The target was the sporulation protein YabP from Oscillospiraceae, or possibly one domain of it.

Target sequence: MNENNIQTKPHNVIIDNRRKMELTGVRDVSGFDEQTVSLITEMGGLVIKGTGLHITRLSLDTGDVTVEGNVNAMQYTTAGTPSKGIVSKLFR

The starting design was a minibinder of 63 residues: GKPLSPSQREMIRNVARELLEKRGKMSEKEFERLKARAIRILSRALGVSYREMERMVEAELAQ

Predicted starting complex, target first:
Amino acid sequence: MNENNIQTKPHNVIIDNRRKMELTGVRDVSGFDEQTVSLITEMGGLVIKGTGLHITRLSLDTGDVTVEGNVNAMQYTTAGTPSKGIVSKLFR
Amino acid sequence: GKPLSPSQREMIRNVARELLEKRGKMSEKEFERLKARAIRILSRALGVSYREMERMVEAELAQ
Repeated sequence: MNENNIQTKPHNVIIDNRRKMELTGVRDVSGFDEQTVSLITEMGGLVIKGTGLHITRLSLDTGDVTVEGNVNAMQYTTAGTPSKGIVSKLFR
Repeated sequence: GKPLSPSQREMIRNVARELLEKRGKMSEKEFERLKARAIRILSRALGVSYREMERMVEAELAQ
């Protein structure tokens, strides 16, 4: 990624003790409650599952997000694109 | 409809705080565009209409 894709904003995830997640390359927040945080990232949709989740930092100009709580799972999806019908067509 | 949870209201306050930190560091046109994007993201994330979210964000910015 770093060597051949300099136009893509990097997406990194750092998880501290399953209590804090620091994410980069976040374009949008598509849903949020205390058990689920749904993000749209440069590398696709990302769902974070847990308990007591809350967003403590959301920097919209840099795409940085901090989530705190008890992190149980994270899963990448393709549902983070602007339109679900268009994803299939665009990714031929 | 649904009342926002404490965590959801905290998210709105945190976004407003981020906006306030940037207000003096960019042009007013750039700030208004950033604010509009923030409102759209929050509206989608929390299931609240754009107009209602705009009012909530504006209220937070005024404090």

The site considered here comprised two stretches of the target, R27 to E34 and L53 to D61, mostly strand with a few loop residues. Both mixed nonpolar side chains with polar and charged ones.

Each variant was made from the incumbent, the best design so far, and was compared with it. Every outcome was a prediction drawn from a modelled interface, so structures and rankings alike were computed rather than measured. The starting design, the first incumbent, could not be placed on the target with confidence.

## Variant 1: K22->R

The mutation K22->R, in the binder's first helix, scored below the starting design. It kept the positive charge while exchanging an amine for a broader guanidinium group. Neither design had a reliable pose, so no contact could explain the difference.

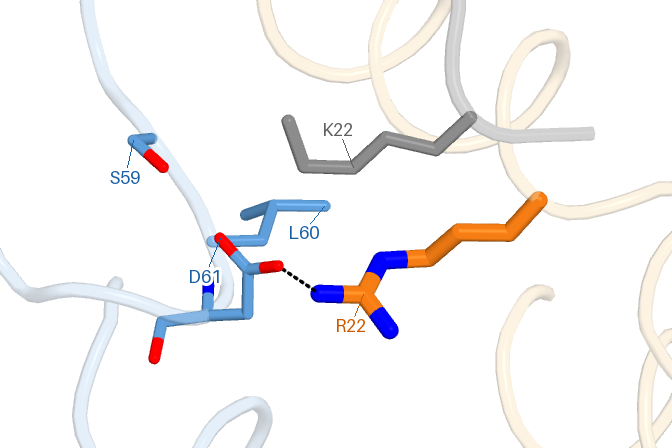
K22->R is shown with target S59, L60 and D61, with the old side chain in gray, the new one in orange and target residues in blue. In every panel, a dashed line is a polar contact in that particular model; some don't hold up in repeat predictions, and the text doesn't count them.

## Variant 2: E18->W and K22->N

Together, E18->W and K22->N scored below the incumbent. Two charged residues on the first helix gave way to a large aromatic ring and a short amide, but the binder's placement stayed uncertain.

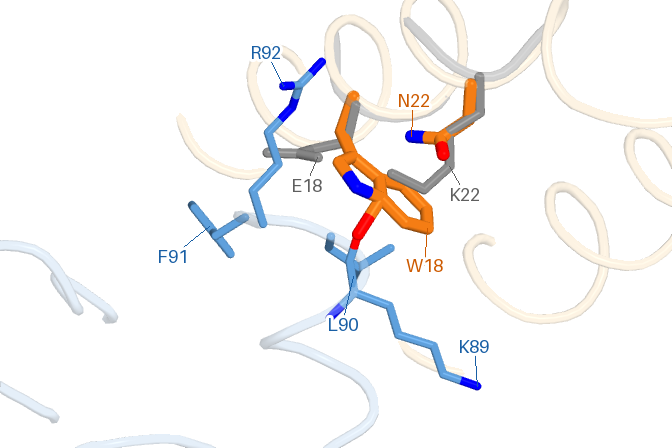
E18->W and K22->N appear with target K89, L90, F91 and R92, with the old binder laid onto the new pose.

## Variant 3: I41->W

In the second helix, I41->W scored below the incumbent. Tryptophan offered more nonpolar surface than isoleucine, yet the added bulk produced no well-defined interface.

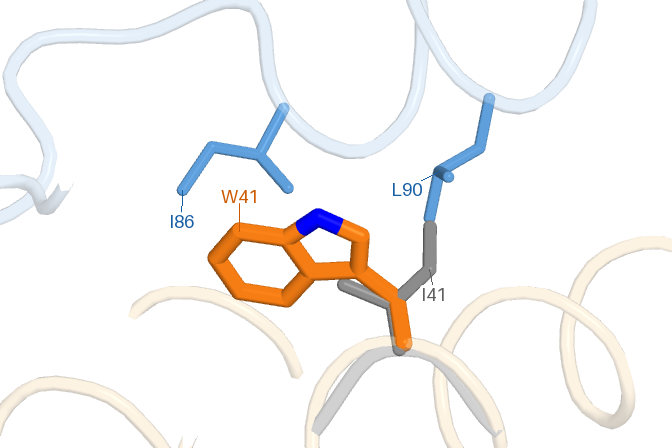
I41->W is drawn with target I86 and L90, with the old binder superimposed on the new pose.

## Variant 4: A45->R

A45->R, also in the second helix, scored below the starting design, which remained the incumbent. A methyl group became a long, positive side chain, with no trustworthy contacts to compare before or after.

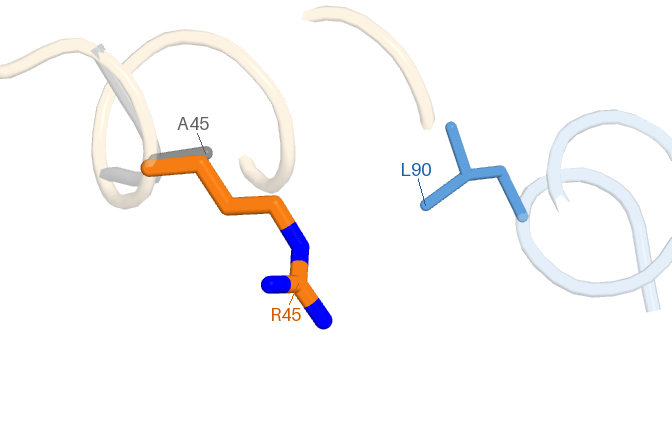
A45->R is shown with target L90, with the old binder overlaid on the new pose.

## Variant 5: N14->V

With N14->V in the first helix, the design scored far above the incumbent and replaced it. The binder now had a defined pose, in which V14 lay against target T56 and R57. Although polar, these residues offered nonpolar surface in the threonine methyl group and the arginine's carbon chain. Valine probably covered that surface without the cost of stripping water from an asparagine amide. All later variants carried V14.

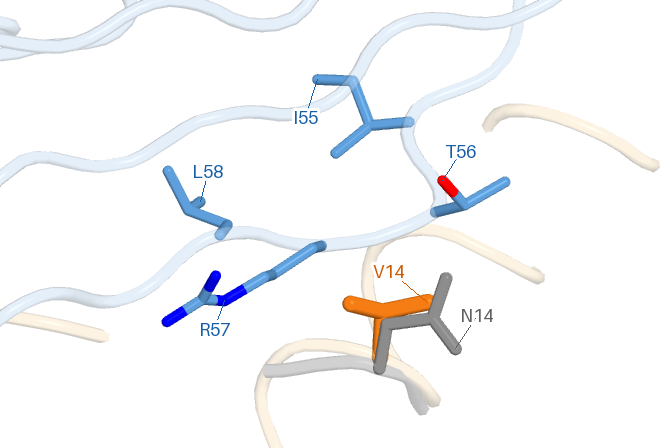
N14->V appears with target I55, T56, R57 and L58.

## Variant 6: S7->I and R44->M

The pair S7->I and R44->M scored far below the incumbent. On the first helix, S7 had contacted target F32, E34 and H54 and hydrogen-bonded to E34. On the second, R44 had formed a salt bridge with target D28 and rested against S30. Neither nonpolar side chain could supply those polar bonds, which may explain why the pose became uncertain, though the two effects could not be separated.

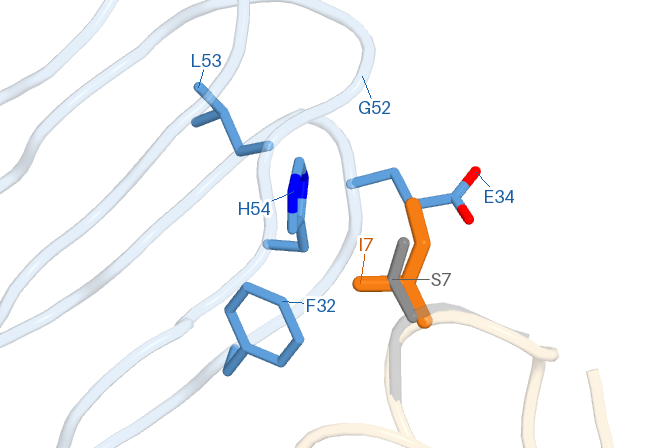
S7->I is drawn with target F32, E34 and H54, with the variant laid onto the earlier design's pose.

## Variant 7: Q8->R

Q8->R, early in the first helix, scored below the incumbent. Like glutamine, arginine lay against target F32 and hydrogen-bonded to its backbone, but it lost the contact with target D33 despite their opposite charges. Elsewhere, binder A38 gained packing against target L60, while binder A45 left target G31. The shorter glutamine seemed the better fit.

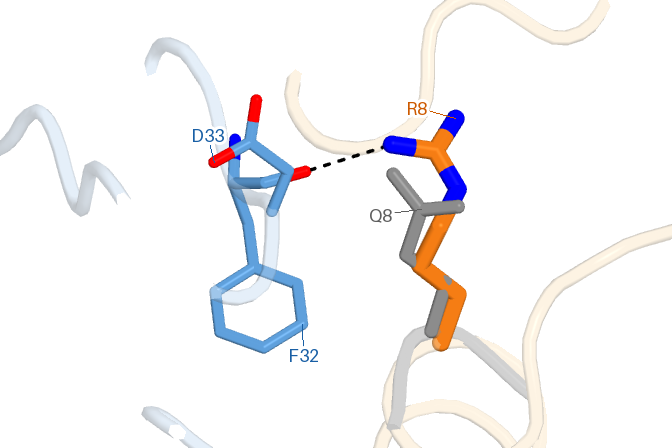
Q8->R is shown with target F32 and D33.

## Variant 8: M11->K

The first-helix mutation M11->K scored far below the incumbent. Methionine had nestled against target V29, F32 and I55, whereas the lysine variant had no dependable placement. The two side chains were similar in length, so the likely problem was burying a charge in a hydrophobic patch.

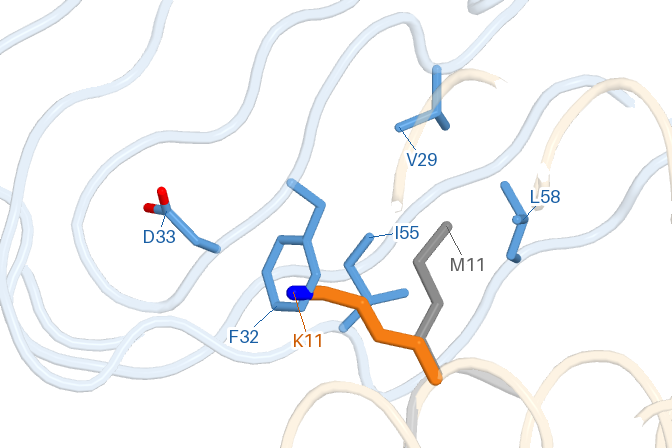
M11->K appears with target V29, F32, I55 and L58, with the variant superimposed on the earlier design's pose.

## Variant 9: S5->D

In the loop before the first helix, S5->D scored far below the incumbent. Serine had only grazed target E34, but aspartate pressed against it, bringing two negative charges together. Binder S7 also lost a hydrogen bond and its packing with E34, suggesting that the repulsion disturbed a neighbouring interaction.

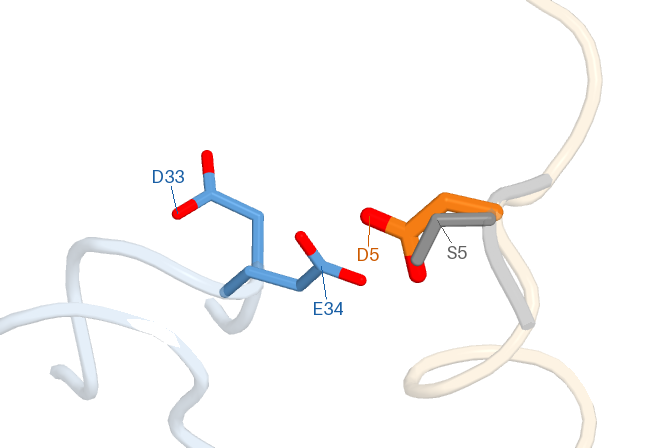
S5->D is drawn with target D33 and E34.

## Variant 10: S5->K and E18->K

Combining S5->K with E18->K gave a design that scored far below the incumbent. K5 turned a marginal contact with target E34 into a salt bridge. However, the pose changed, and binder position 18 moved from target L58 to V87 and F91. One attractive charge pair thus did not ensure a better interface, although neither mutation could be blamed alone.

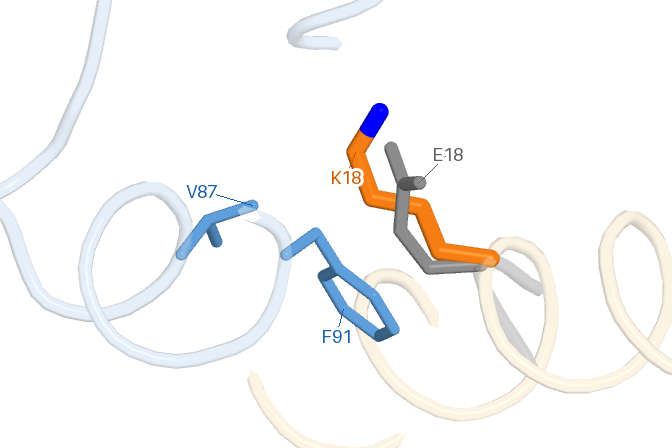
E18->K is shown with target V87 and F91, with the old binder laid onto the new pose.

## Variant 11: L34->K

L34->K, in the second helix, scored below the incumbent. Leucine had touched target L60, while lysine instead formed a salt bridge with target D61, as did binder R37. Meanwhile R37 lost its hydrogen bond to the backbone of target R27, and binder I41 lost contact with target V29. The new charge pairs apparently did not repay those losses.

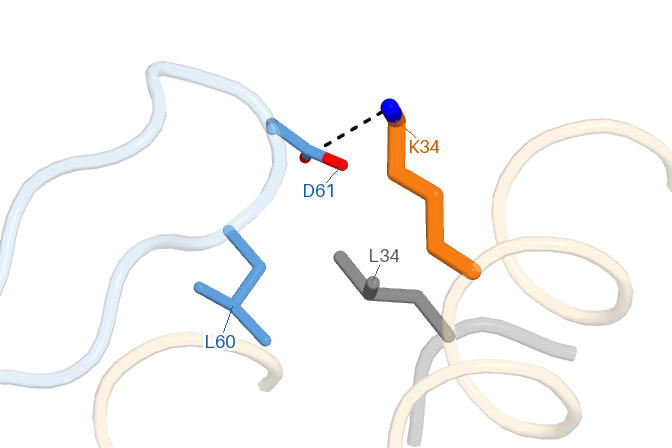
L34->K appears with target L60 and D61.

## Variant 12: V15->L

V15->L, in the first helix, scored about level with the incumbent and was not kept. Leucine retained valine's contact with target L58 and also reached L60. Binder E18 shifted from L58 to L60, bonding to its backbone, but binder R37 lost its bond to the backbone of target R27. The gains and losses may have cancelled.

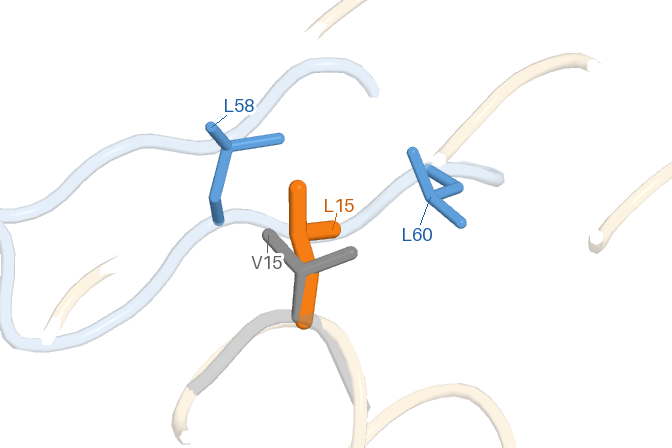
V15->L is drawn with target L58 and L60.

## Variant 13: M11->F and A38->G

The double mutation M11->F and A38->G scored above the incumbent, and both changes were carried forward. F11 kept methionine's contacts with target V29, F32 and I55 and added L58. Position 38, in the second helix, only brushed target L60 before and after. Binder V15 and E18 left target L58, and binder K22 lost its packing against target D61. E18 now lay against L60 and bonded to its backbone, close to the like charge of D61.

Fuller coverage of the hydrophobic patch by the aromatic ring was a plausible reason for the gain, but no variant separated it from the glycine's effect.

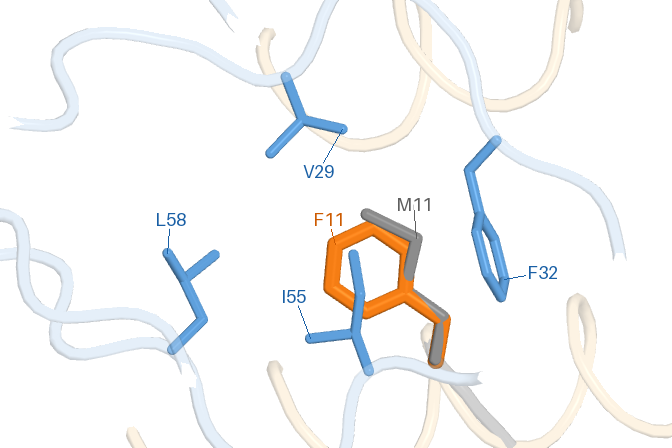
M11->F is shown with target V29, F32, I55 and L58.

## Variant 14: F31->Y

With F31->Y in the second helix, the design scored above the incumbent and took its place. The mutation added a hydroxyl group to the ring. Neither residue made a persistent contact with the target, so the contacts left this gain unexplained.

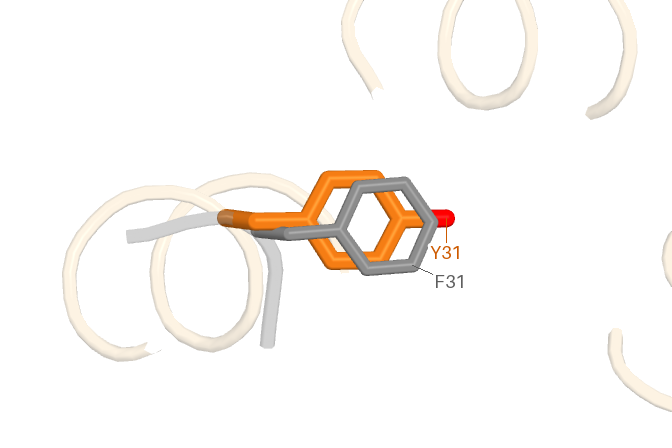
F31->Y is shown with no target residue close enough to be drawn.

## Variant 15: L34->E

L34->E scored below the new incumbent. Leucine had rested against target L60 and D61, whereas glutamate gave up that packing and put a negative charge near D61. Along the second helix, R37 and A45 lost hydrogen bonds to the backbones of target R27 and V29, respectively, and I41 left target L58. Repulsion may have contributed, but since lysine had also scored lower here, lost leucine packing was the simpler common explanation.

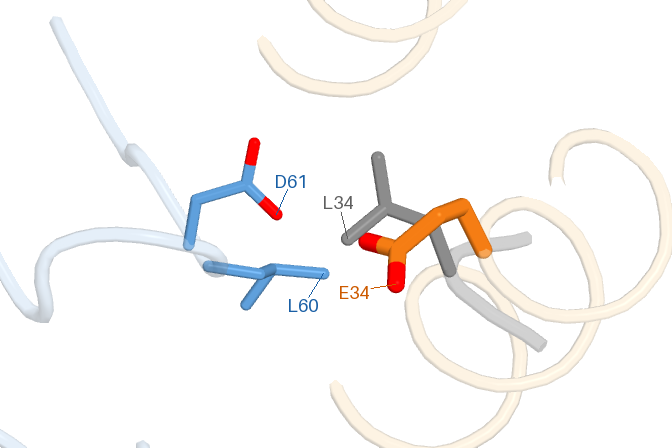
L34->E appears with target L60 and D61.

## Variant 16: L46->F

Late in the second helix, L46->F scored far below the incumbent. Leucine had packed against target F32, but phenylalanine hardly touched it. Both were hydrophobic, so shape was the probable cause: the rigid ring may not have fitted where the branched leucine had.

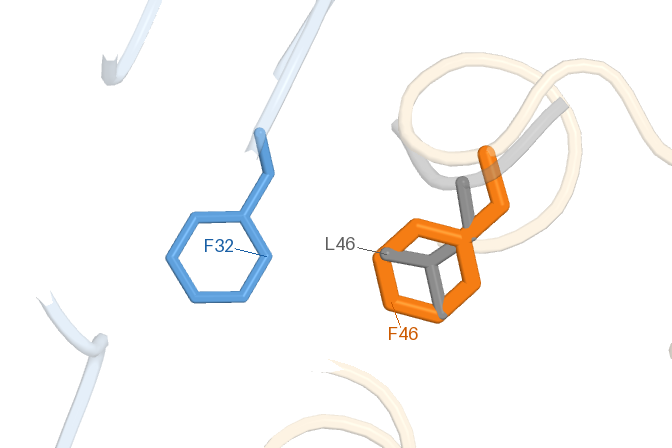
L46->F is drawn with target F32.

## Variant 17: E18->Q and R44->M

Made together, E18->Q and R44->M scored far below the incumbent. Position 18 exchanged its contacts with target L60 for a hydrogen bond to the backbone of L58 and packing against F91. M44 made no lasting contact, forfeiting arginine's salt bridge with target D28 and its packing against S30. Binder A45 also lost its backbone bond to target V29, and binder L46 left target F32. Both variants containing M44 had fallen sharply, but each included a second mutation, so its share remained uncertain.

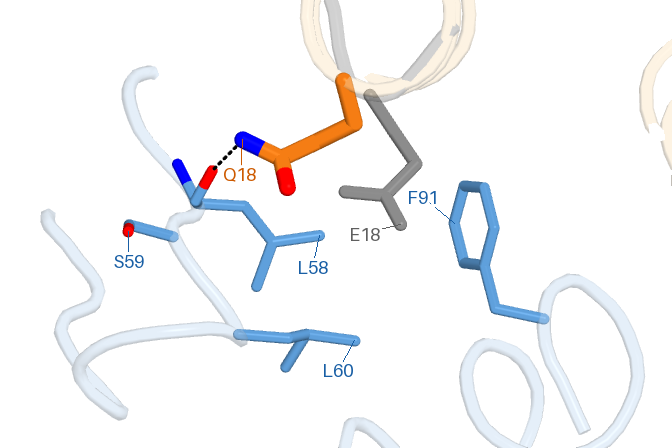
E18->Q is shown with target L58, S59, L60 and F91, with the old binder overlaid on the new pose.

## Variant 18: E18->V

On its own, E18->V scored far below the incumbent. Glutamate had lain against target L60 and hydrogen-bonded to its backbone, and with valine the binder could no longer be placed reliably. Glutamate's reach and hydrogen bonding probably outweighed any repulsion from target D61.

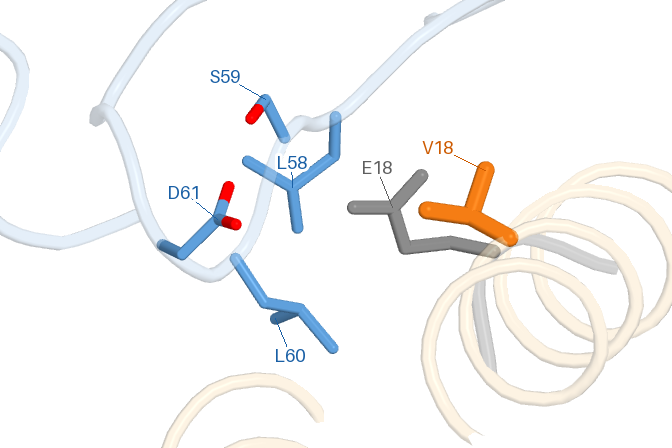
E18->V appears with target L58, S59, L60 and D61, with the variant laid onto the earlier design's pose.

## The resulting design

The best design was variant 14, carrying M11->F, N14->V, F31->Y and A38->G. It scored far above the start and had a confidently predicted interface.

Final sequence: GKPLSPSQREFIRVVARELLEKRGKMSEKEYERLKARGIRILSRALGVSYREMERMVEAELAQ

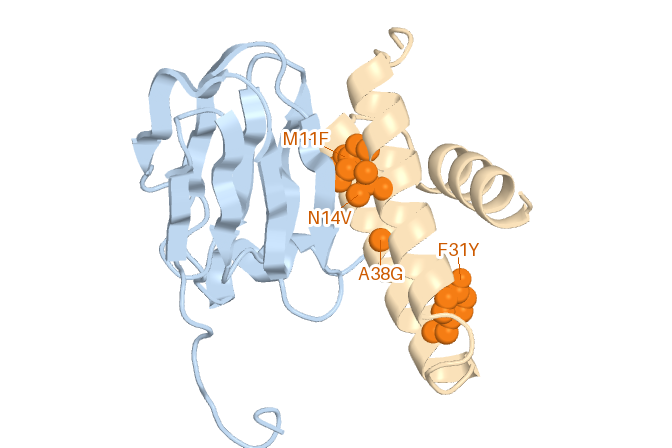
The whole complex is shown with the target in pale blue, the binder in pale orange and the side chains that differ from the start as orange spheres.

## What the predictions favored

The predictions favored a hydrophobic centre built from both binder helices. F11 covered target V29, F32, I55 and L58, and I41 met V29 and L58. Binder leucines 19 and 34 lay against target L60, and leucine 46 against F32. A compact valine at 14, against target T56 and R57, brought the largest gain. Tyrosine was preferred at binder position 31, though it lacked a steady target contact.

Around this centre, the modelled interface used polar side chains with specific partners. Binder S7 hydrogen-bonded to target E34 and H54, while binder K22 and R44 formed salt bridges with target D61 and D28, respectively. The target's backbone was also a partner: binder Q8 bonded to it at F32, E18 at L60, and R37 at R27 and L60. The binder's small A45 made backbone-to-backbone bonds with target V29 and F32.

The predictions disfavored lysine at binder position 11, either charge at 34, an acid at 5 beside target E34, arginine at 8, phenylalanine at 46 and valine at 18. Overall, they favored well-fitted nonpolar packing and intact hydrogen bonds to the target's backbone over new salt bridges gained at their expense.